Q: What is the target?

A: A bacterial reactive intermediate/imine deaminase.

Q: And the site?

A: A surface of charged helices and loops, extending to the end of the chain. All structures and binding effects described here are computed, and none is measured.

Q: The target sequence is: MPKEVIKTGKAASGKVPLSQAIRAGGWLFCSGQLPIDPKTGELVPGGVAEQTRRVLENLKAVCEAGGTSLQNAVKVTILMQDLAELQEMNKVFEEYFGVVDPPARTTFQASKIIAGAKLEIELQAFIP

The starting minibinder is: SAERARLARLVTAESDRFTAQSRLFVEQIPGRGDRSPETMQAAREFQRGSRARIADLTRETRAA

Structure prediction before any mutation:
Amino acid sequence: MPKEVIKTGKAASGKVPLSQAIRAGGWLFCSGQLPIDPKTGELVPGGVAEQTRRVLENLKAVCEAGGTSLQNAVKVTILMQDLAELQEMNKVFEEYFGVVDPPARTTFQASKIIAGAKLEIELQAFIP
Amino acid sequence: SAERARLARLVTAESDRFTAQSRLFVEQIPGRGDRSPETMQAAREFQRGSRARIADLTRETRAA
């Protein structure tokens, strides 16, 4: 089979026409994750730092379900509601991706993010 | 298999260690990471080593 659908209860999911990730050709392609608690289905309380942590924990779970790791991320795309919060988000980003050899990245301000989230993150990861 | 499950847990554990240590770097006073040459050398050694171990464990997990 040329592609595999990846699904885990440890990351946010919903009734939208998407997979949490697709595994194909030694790569994992992750859908954008929102800062939604997978246990409650609700946005987590708090500011951009708390929401960034939740998004990255969701993506970590998706990467692991896909047979890889967040640390094998090669490209990350970040949608933010307000770029004035960029530096606060960057601090959490460094906690998860480190300060040495971070993944490639694109970040921009979106007009509107689903569920009123402060950010959404998608990524691609190598499967060693 | 039990070996595959064990190796997958090691991947998760090493990823958790990576984040915990990186947080210490970022949260040093005054609320930013300590950027001294010694701190940056320690970060380089730990983070590159940890990523290498994760890659090896991931490969072993898939082979198991």

How do they meet?

A: In binder helix 1, T12 hydrogen-bonds to target E64, D16 and R23 form salt bridges with target K60 and E95, and F18 rests against target Q71 and Y96 to G98. In helix 2, Q47 and R51 hydrogen-bond to the target backbone between F97 and V100, while T58 and R59 touch target P128. This design is the first parent, the running best that each round edits.

Q: The first round makes T19W and T58Y. Is predicted binding stronger or weaker?

A: Much weaker. The threonines touch target Y96 and P128 in the parent, but the variant has no reliable pose. Either large ring may crowd the interface.

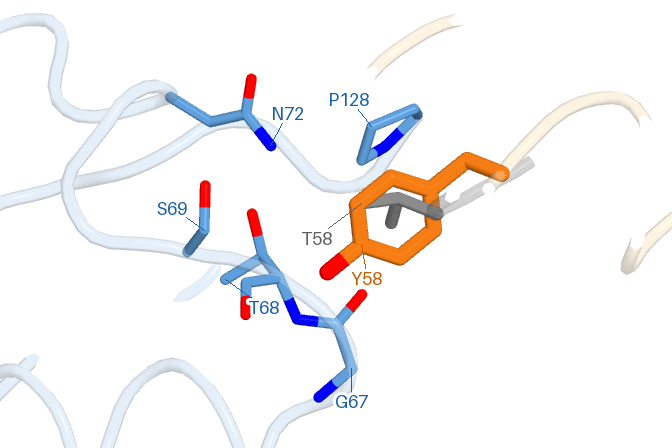
T58Y near target T68 and P128, with the old side chain gray, the new one orange and target residues blue. Here and below, any dashes link polar atoms that lie close in one sampled model; the discussion ignores those that don't recur across predictions.

Q: Is D16Y with T19A worth pursuing?

A: No, it is predicted to bind far worse. In helix 1, Y16 hydrogen-bonds to target E57 but gives up the salt bridge to target K60, and A19 loses target Y96. Either loss could matter.

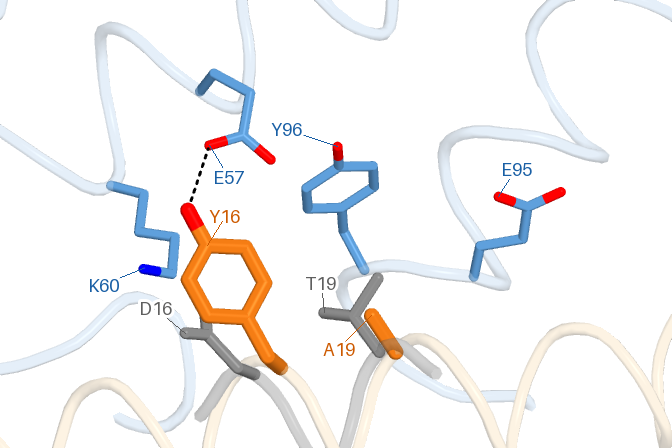
D16Y and T19A with target E57, K60, E95 and Y96.

Q: With R44Y and R62E in helix 2, does the binder hold on as well?

A: No, less well in the model. Y44 touches target V100 as arginine does, and E62 turns a marginal contact into a salt bridge with the target's R23. These contacts don't explain the decline.

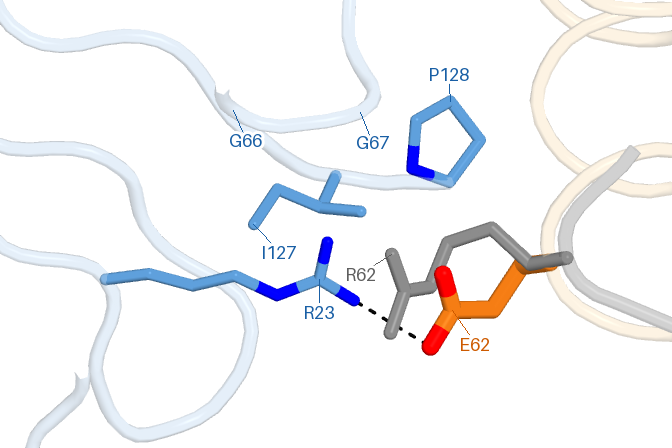
R62E with target R23, I127 and P128.

Q: Good or bad for binding: G31T with A55R?

A: Good, by prediction, so this becomes the parent. R55 reaches from helix 2 to lie against target P128, which alanine only grazes. Position 31, in helix 1, has no steady contact either way, but the edits come together, so neither gets sole credit.

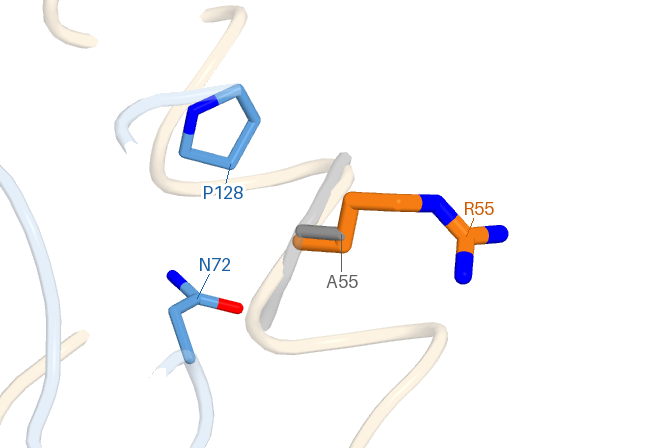
A55R with target N72 and P128.

Q: Stronger or weaker with V26K?

A: Predicted weaker. V26, in helix 1, nestles against target E94 and E95. Lysine forms a salt bridge with E95 but loses E94 and approaches the target's positive R53, where repulsion may outweigh the gain.

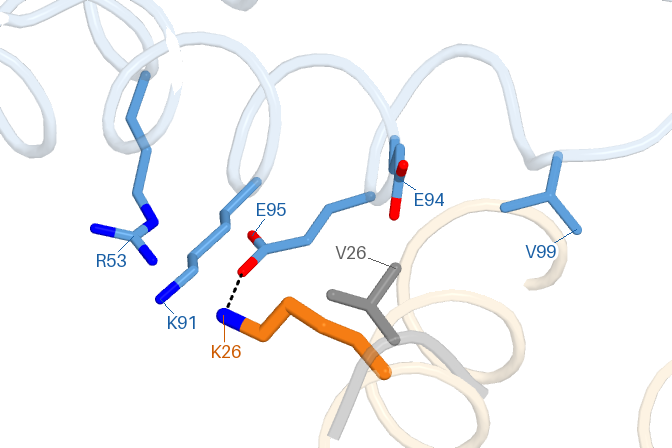
V26K with target R53, K91, E94 and E95.

Q: Is S22A with M40Y worth pursuing?

A: No, predicted binding is worse. A22 keeps serine's contact with target E95, and Y40, in helix 2, meets target V99 more fully than methionine does. The contacts offer no clear cause.

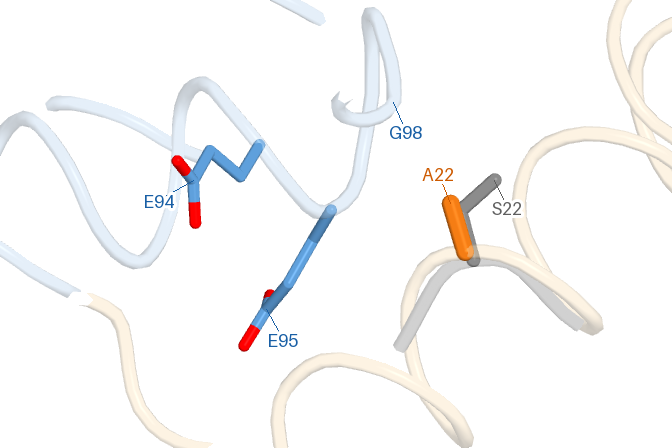
S22A with target E94, E95 and G98.

Q: Does R62F hold on as well as the parent?

A: No, far less well in the model, with no dependable pose. In this parent, R62 hydrogen-bonds to the backbone of target P128, which a phenyl ring cannot do.

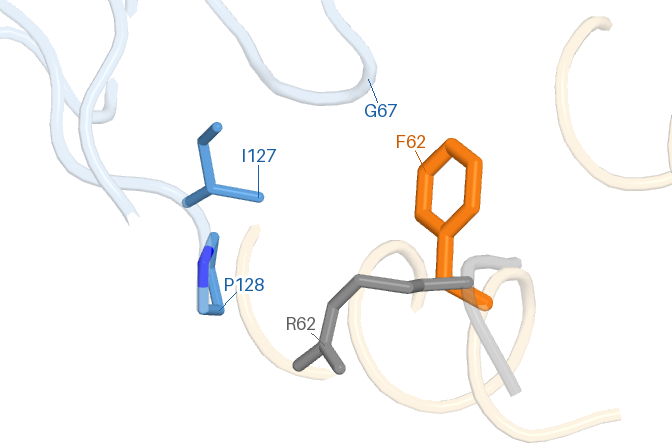
R62F laid onto the parent's pose, near target G67, I127 and P128.

Q: Good or bad: T58I?

A: Good, in the prediction, and it is carried forward. Isoleucine keeps target P128 and adds target T68, while binder R55 gains target F126. A slightly larger nonpolar side chain probably fills this space better.

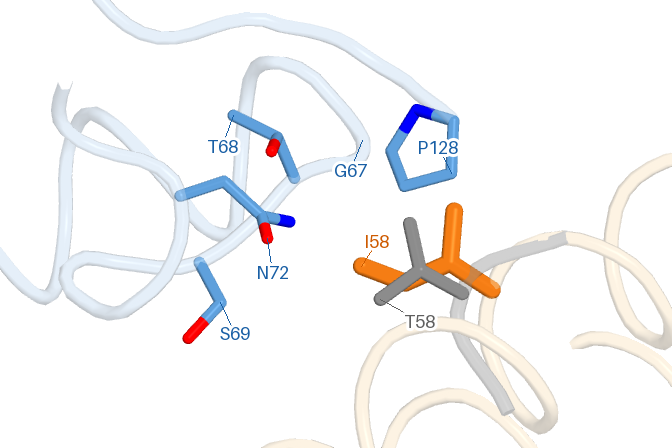
T58I with target T68, N72 and P128.

Q: Stronger or weaker with A8E?

A: Much weaker, as computed, and the pose becomes uncertain. A8, early in helix 1, has no steady target contact, so the contacts don't explain this.

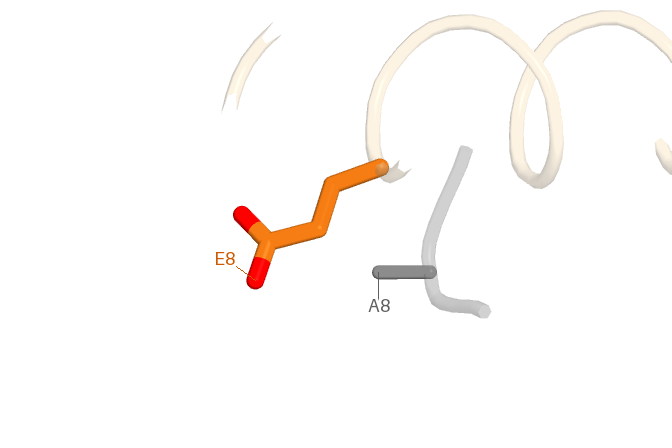
A8E laid onto the parent's pose, with no target residue close enough to draw.

Q: Is R44K worth pursuing?

A: Not for binding, which is predicted to be about unchanged. Both long, positive side chains lie against target V100. The parent keeps arginine.

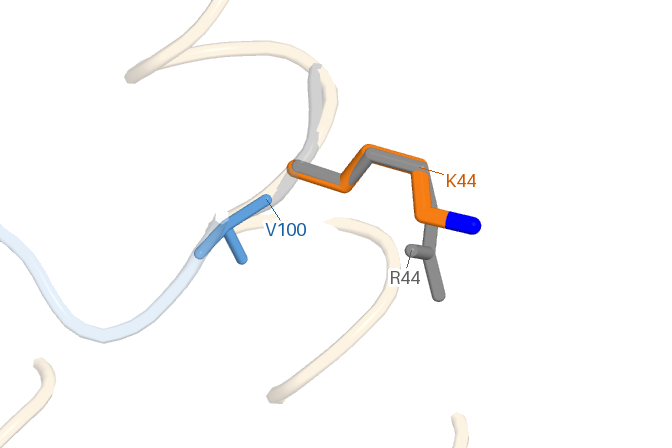
R44K with target V100.

Q: Does R55P hold on as well?

A: No, predicted binding is far worse, without a settled pose. R55 covers target F126 and P128. Proline lacks that reach and probably distorts helix 2.

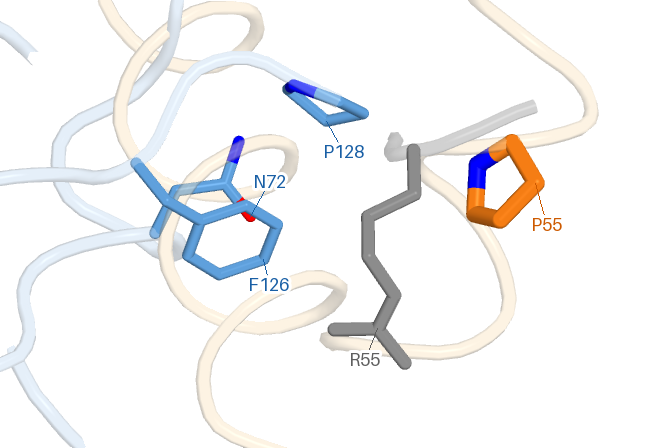
R55P laid onto the parent's pose, near target N72, F126 and P128.

Q: Good or bad: V26A with Q47R?

A: Very bad in the model, which finds no reliable pose. Alanine shortens the side chain touching target E94 and E95, and arginine replaces the amide that bonds to the backbone of target V99 and V100. Either could be responsible.

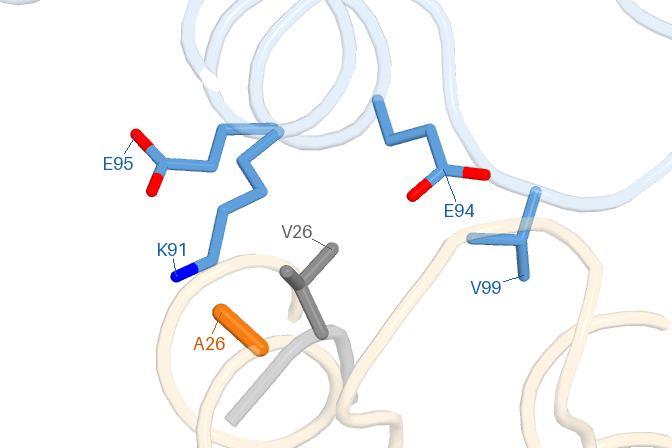
V26A laid onto the parent's pose, near target K91, E94 and E95.

Q: Stronger or weaker with A43K?

A: Predicted weaker. In helix 2, lysine only brushes target V100, much as alanine does. The salt bridge from binder loop residue R35 to target E94 disappears, which may contribute.

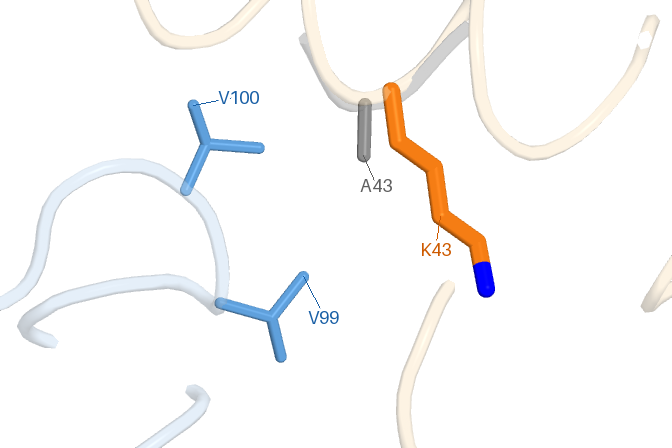
A43K with target V99 and V100.

Q: Is R51N worth pursuing?

A: Not on this parent: predicted binding is far worse, with no trustworthy pose. Asparagine is probably too short for arginine's hydrogen bonds to the backbone of target F97 and V100.

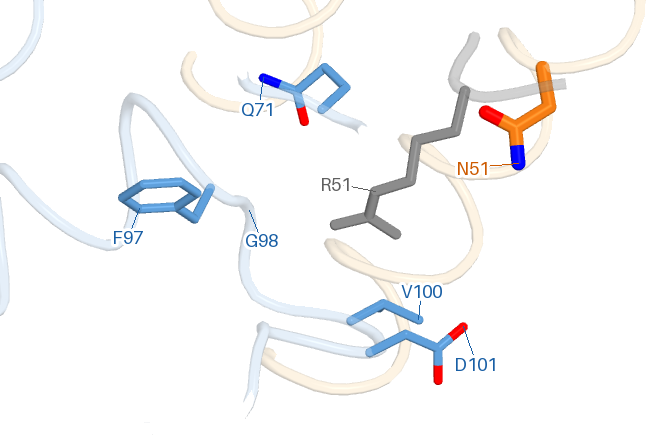
R51N laid onto the parent's pose, near target Q71, F97 and V100.

Q: Does P30V hold on as well?

A: Yes, even better by prediction, making it the new parent. Proline has no steady contact, whereas V30 and binder V26 now touch target K91, although R35 loses target E94. Removing proline may also ease this end of helix 1.

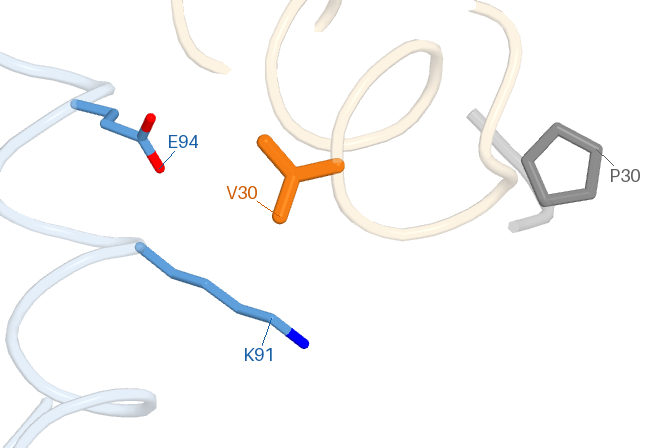
P30V near target K91 and E94, with the old binder laid onto the new pose.

Q: Good or bad: Q47M?

A: Very bad, as modelled, with no convincing pose. Methionine is similar in size but cannot replace glutamine's hydrogen bonds to the backbone of target V99 and V100, suggesting that the amide matters.

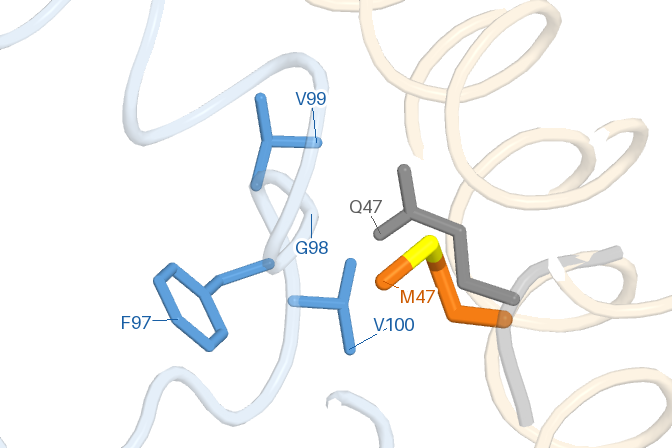
Q47M laid onto the parent's pose, near target G98, V99 and V100.

Q: Stronger or weaker with S15E and R55L?

A: Predicted weaker. In helix 1, E15 turns serine's glancing contacts into packing against target K60 and a hydrogen bond to target S69, but sits near the negative target E64. L55 keeps target F126 and P128, while binder R59 loses P128. Repulsion is plausible, though neither edit is isolated.

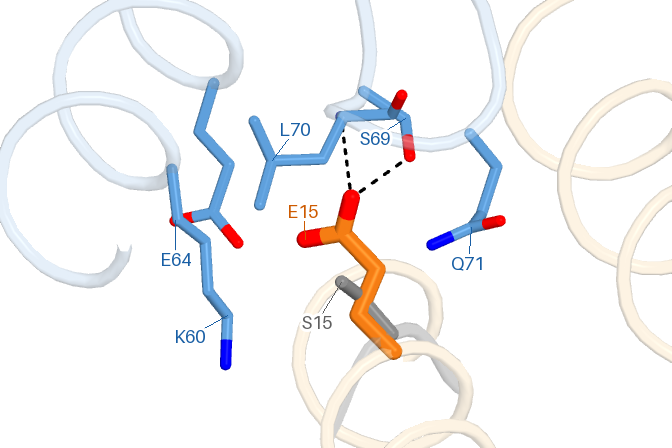
S15E with target K60, E64 and S69.

Q: Is V30D worth pursuing?

A: Not for binding, which is computed to be about equal, so valine stays. Aspartate loses target K91 and sits near the like-charged target E94. That tolerance suggests the earlier gain owes more to removing proline than to touching K91.

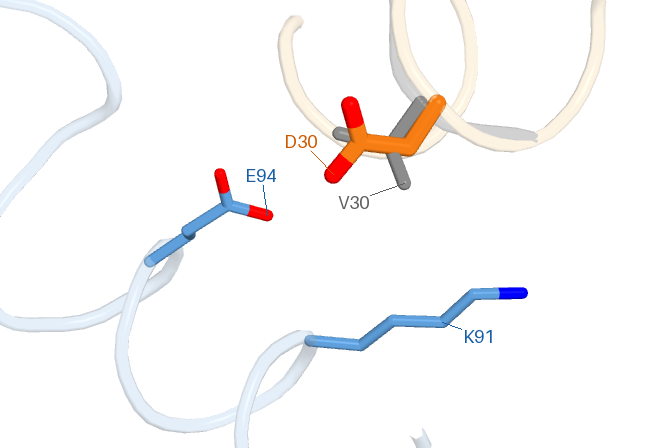
V30D with target K91 and E94.

Q: On the parent carrying V30, does R51N hold on as well?

A: Yes, about as well in the prediction, though R51 is retained. N51 loses the backbone bonds but hydrogen-bonds to target Q71, while binder F25 and I29 gain target V99. That may compensate, but the contacts don't settle why the same edit fares so differently on two parents.

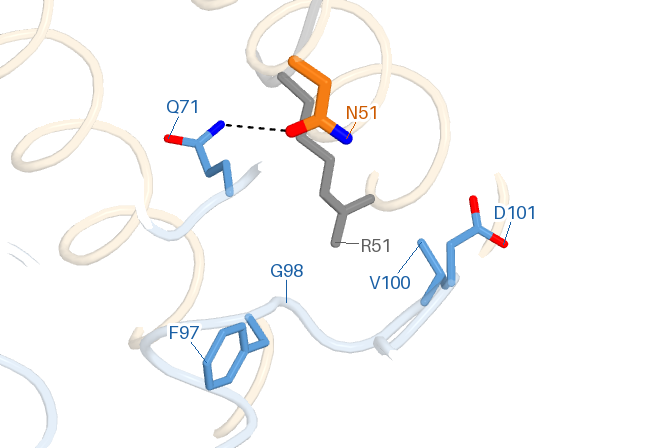
R51N with target Q71, F97 and V100.

Q: Which design is best overall?

A: The one carrying P30V, G31T, A55R and T58I, predicted to bind far better than the start, with a confident interface.

Its sequence is: SAERARLARLVTAESDRFTAQSRLFVEQIVTRGDRSPETMQAAREFQRGSRARIRDLIRETRAA

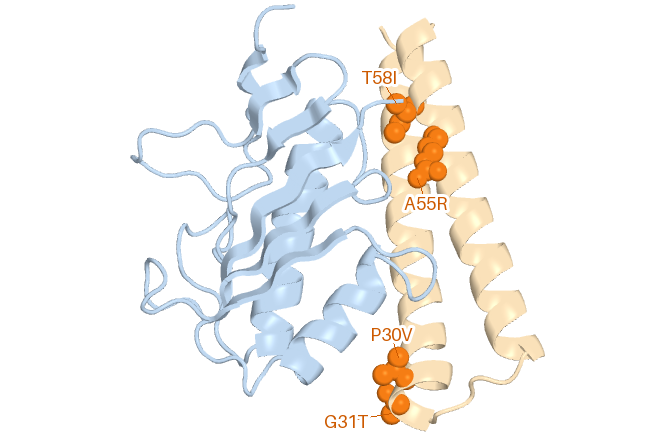
The final complex, with the target pale blue, the binder pale orange and changed side chains as orange spheres.

Q: What does this target want from a binder?

A: The predictions favor hydrogen bonds to its exposed backbone: binder Q47 to target V99 and V100, and binder R62 to target P128. Binder R51 adds more, though its importance depends on the parent. Around target T68, F126 and P128, they favor a medium nonpolar side chain at binder position 58 and probably a long one at 55. Position 44 accepts arginine or lysine.

In helix 1, the best design keeps F18 against target Y96 and F97, the charge pairs of D16 and R23, and T12, T19 and V26, although most are never edited alone. The predictions argue against proline at binder positions 30 and 55, lysine at 26 and 43, glutamate at 8, methionine at 47 and phenylalanine at 62. A new salt bridge alone does not ensure better predicted binding.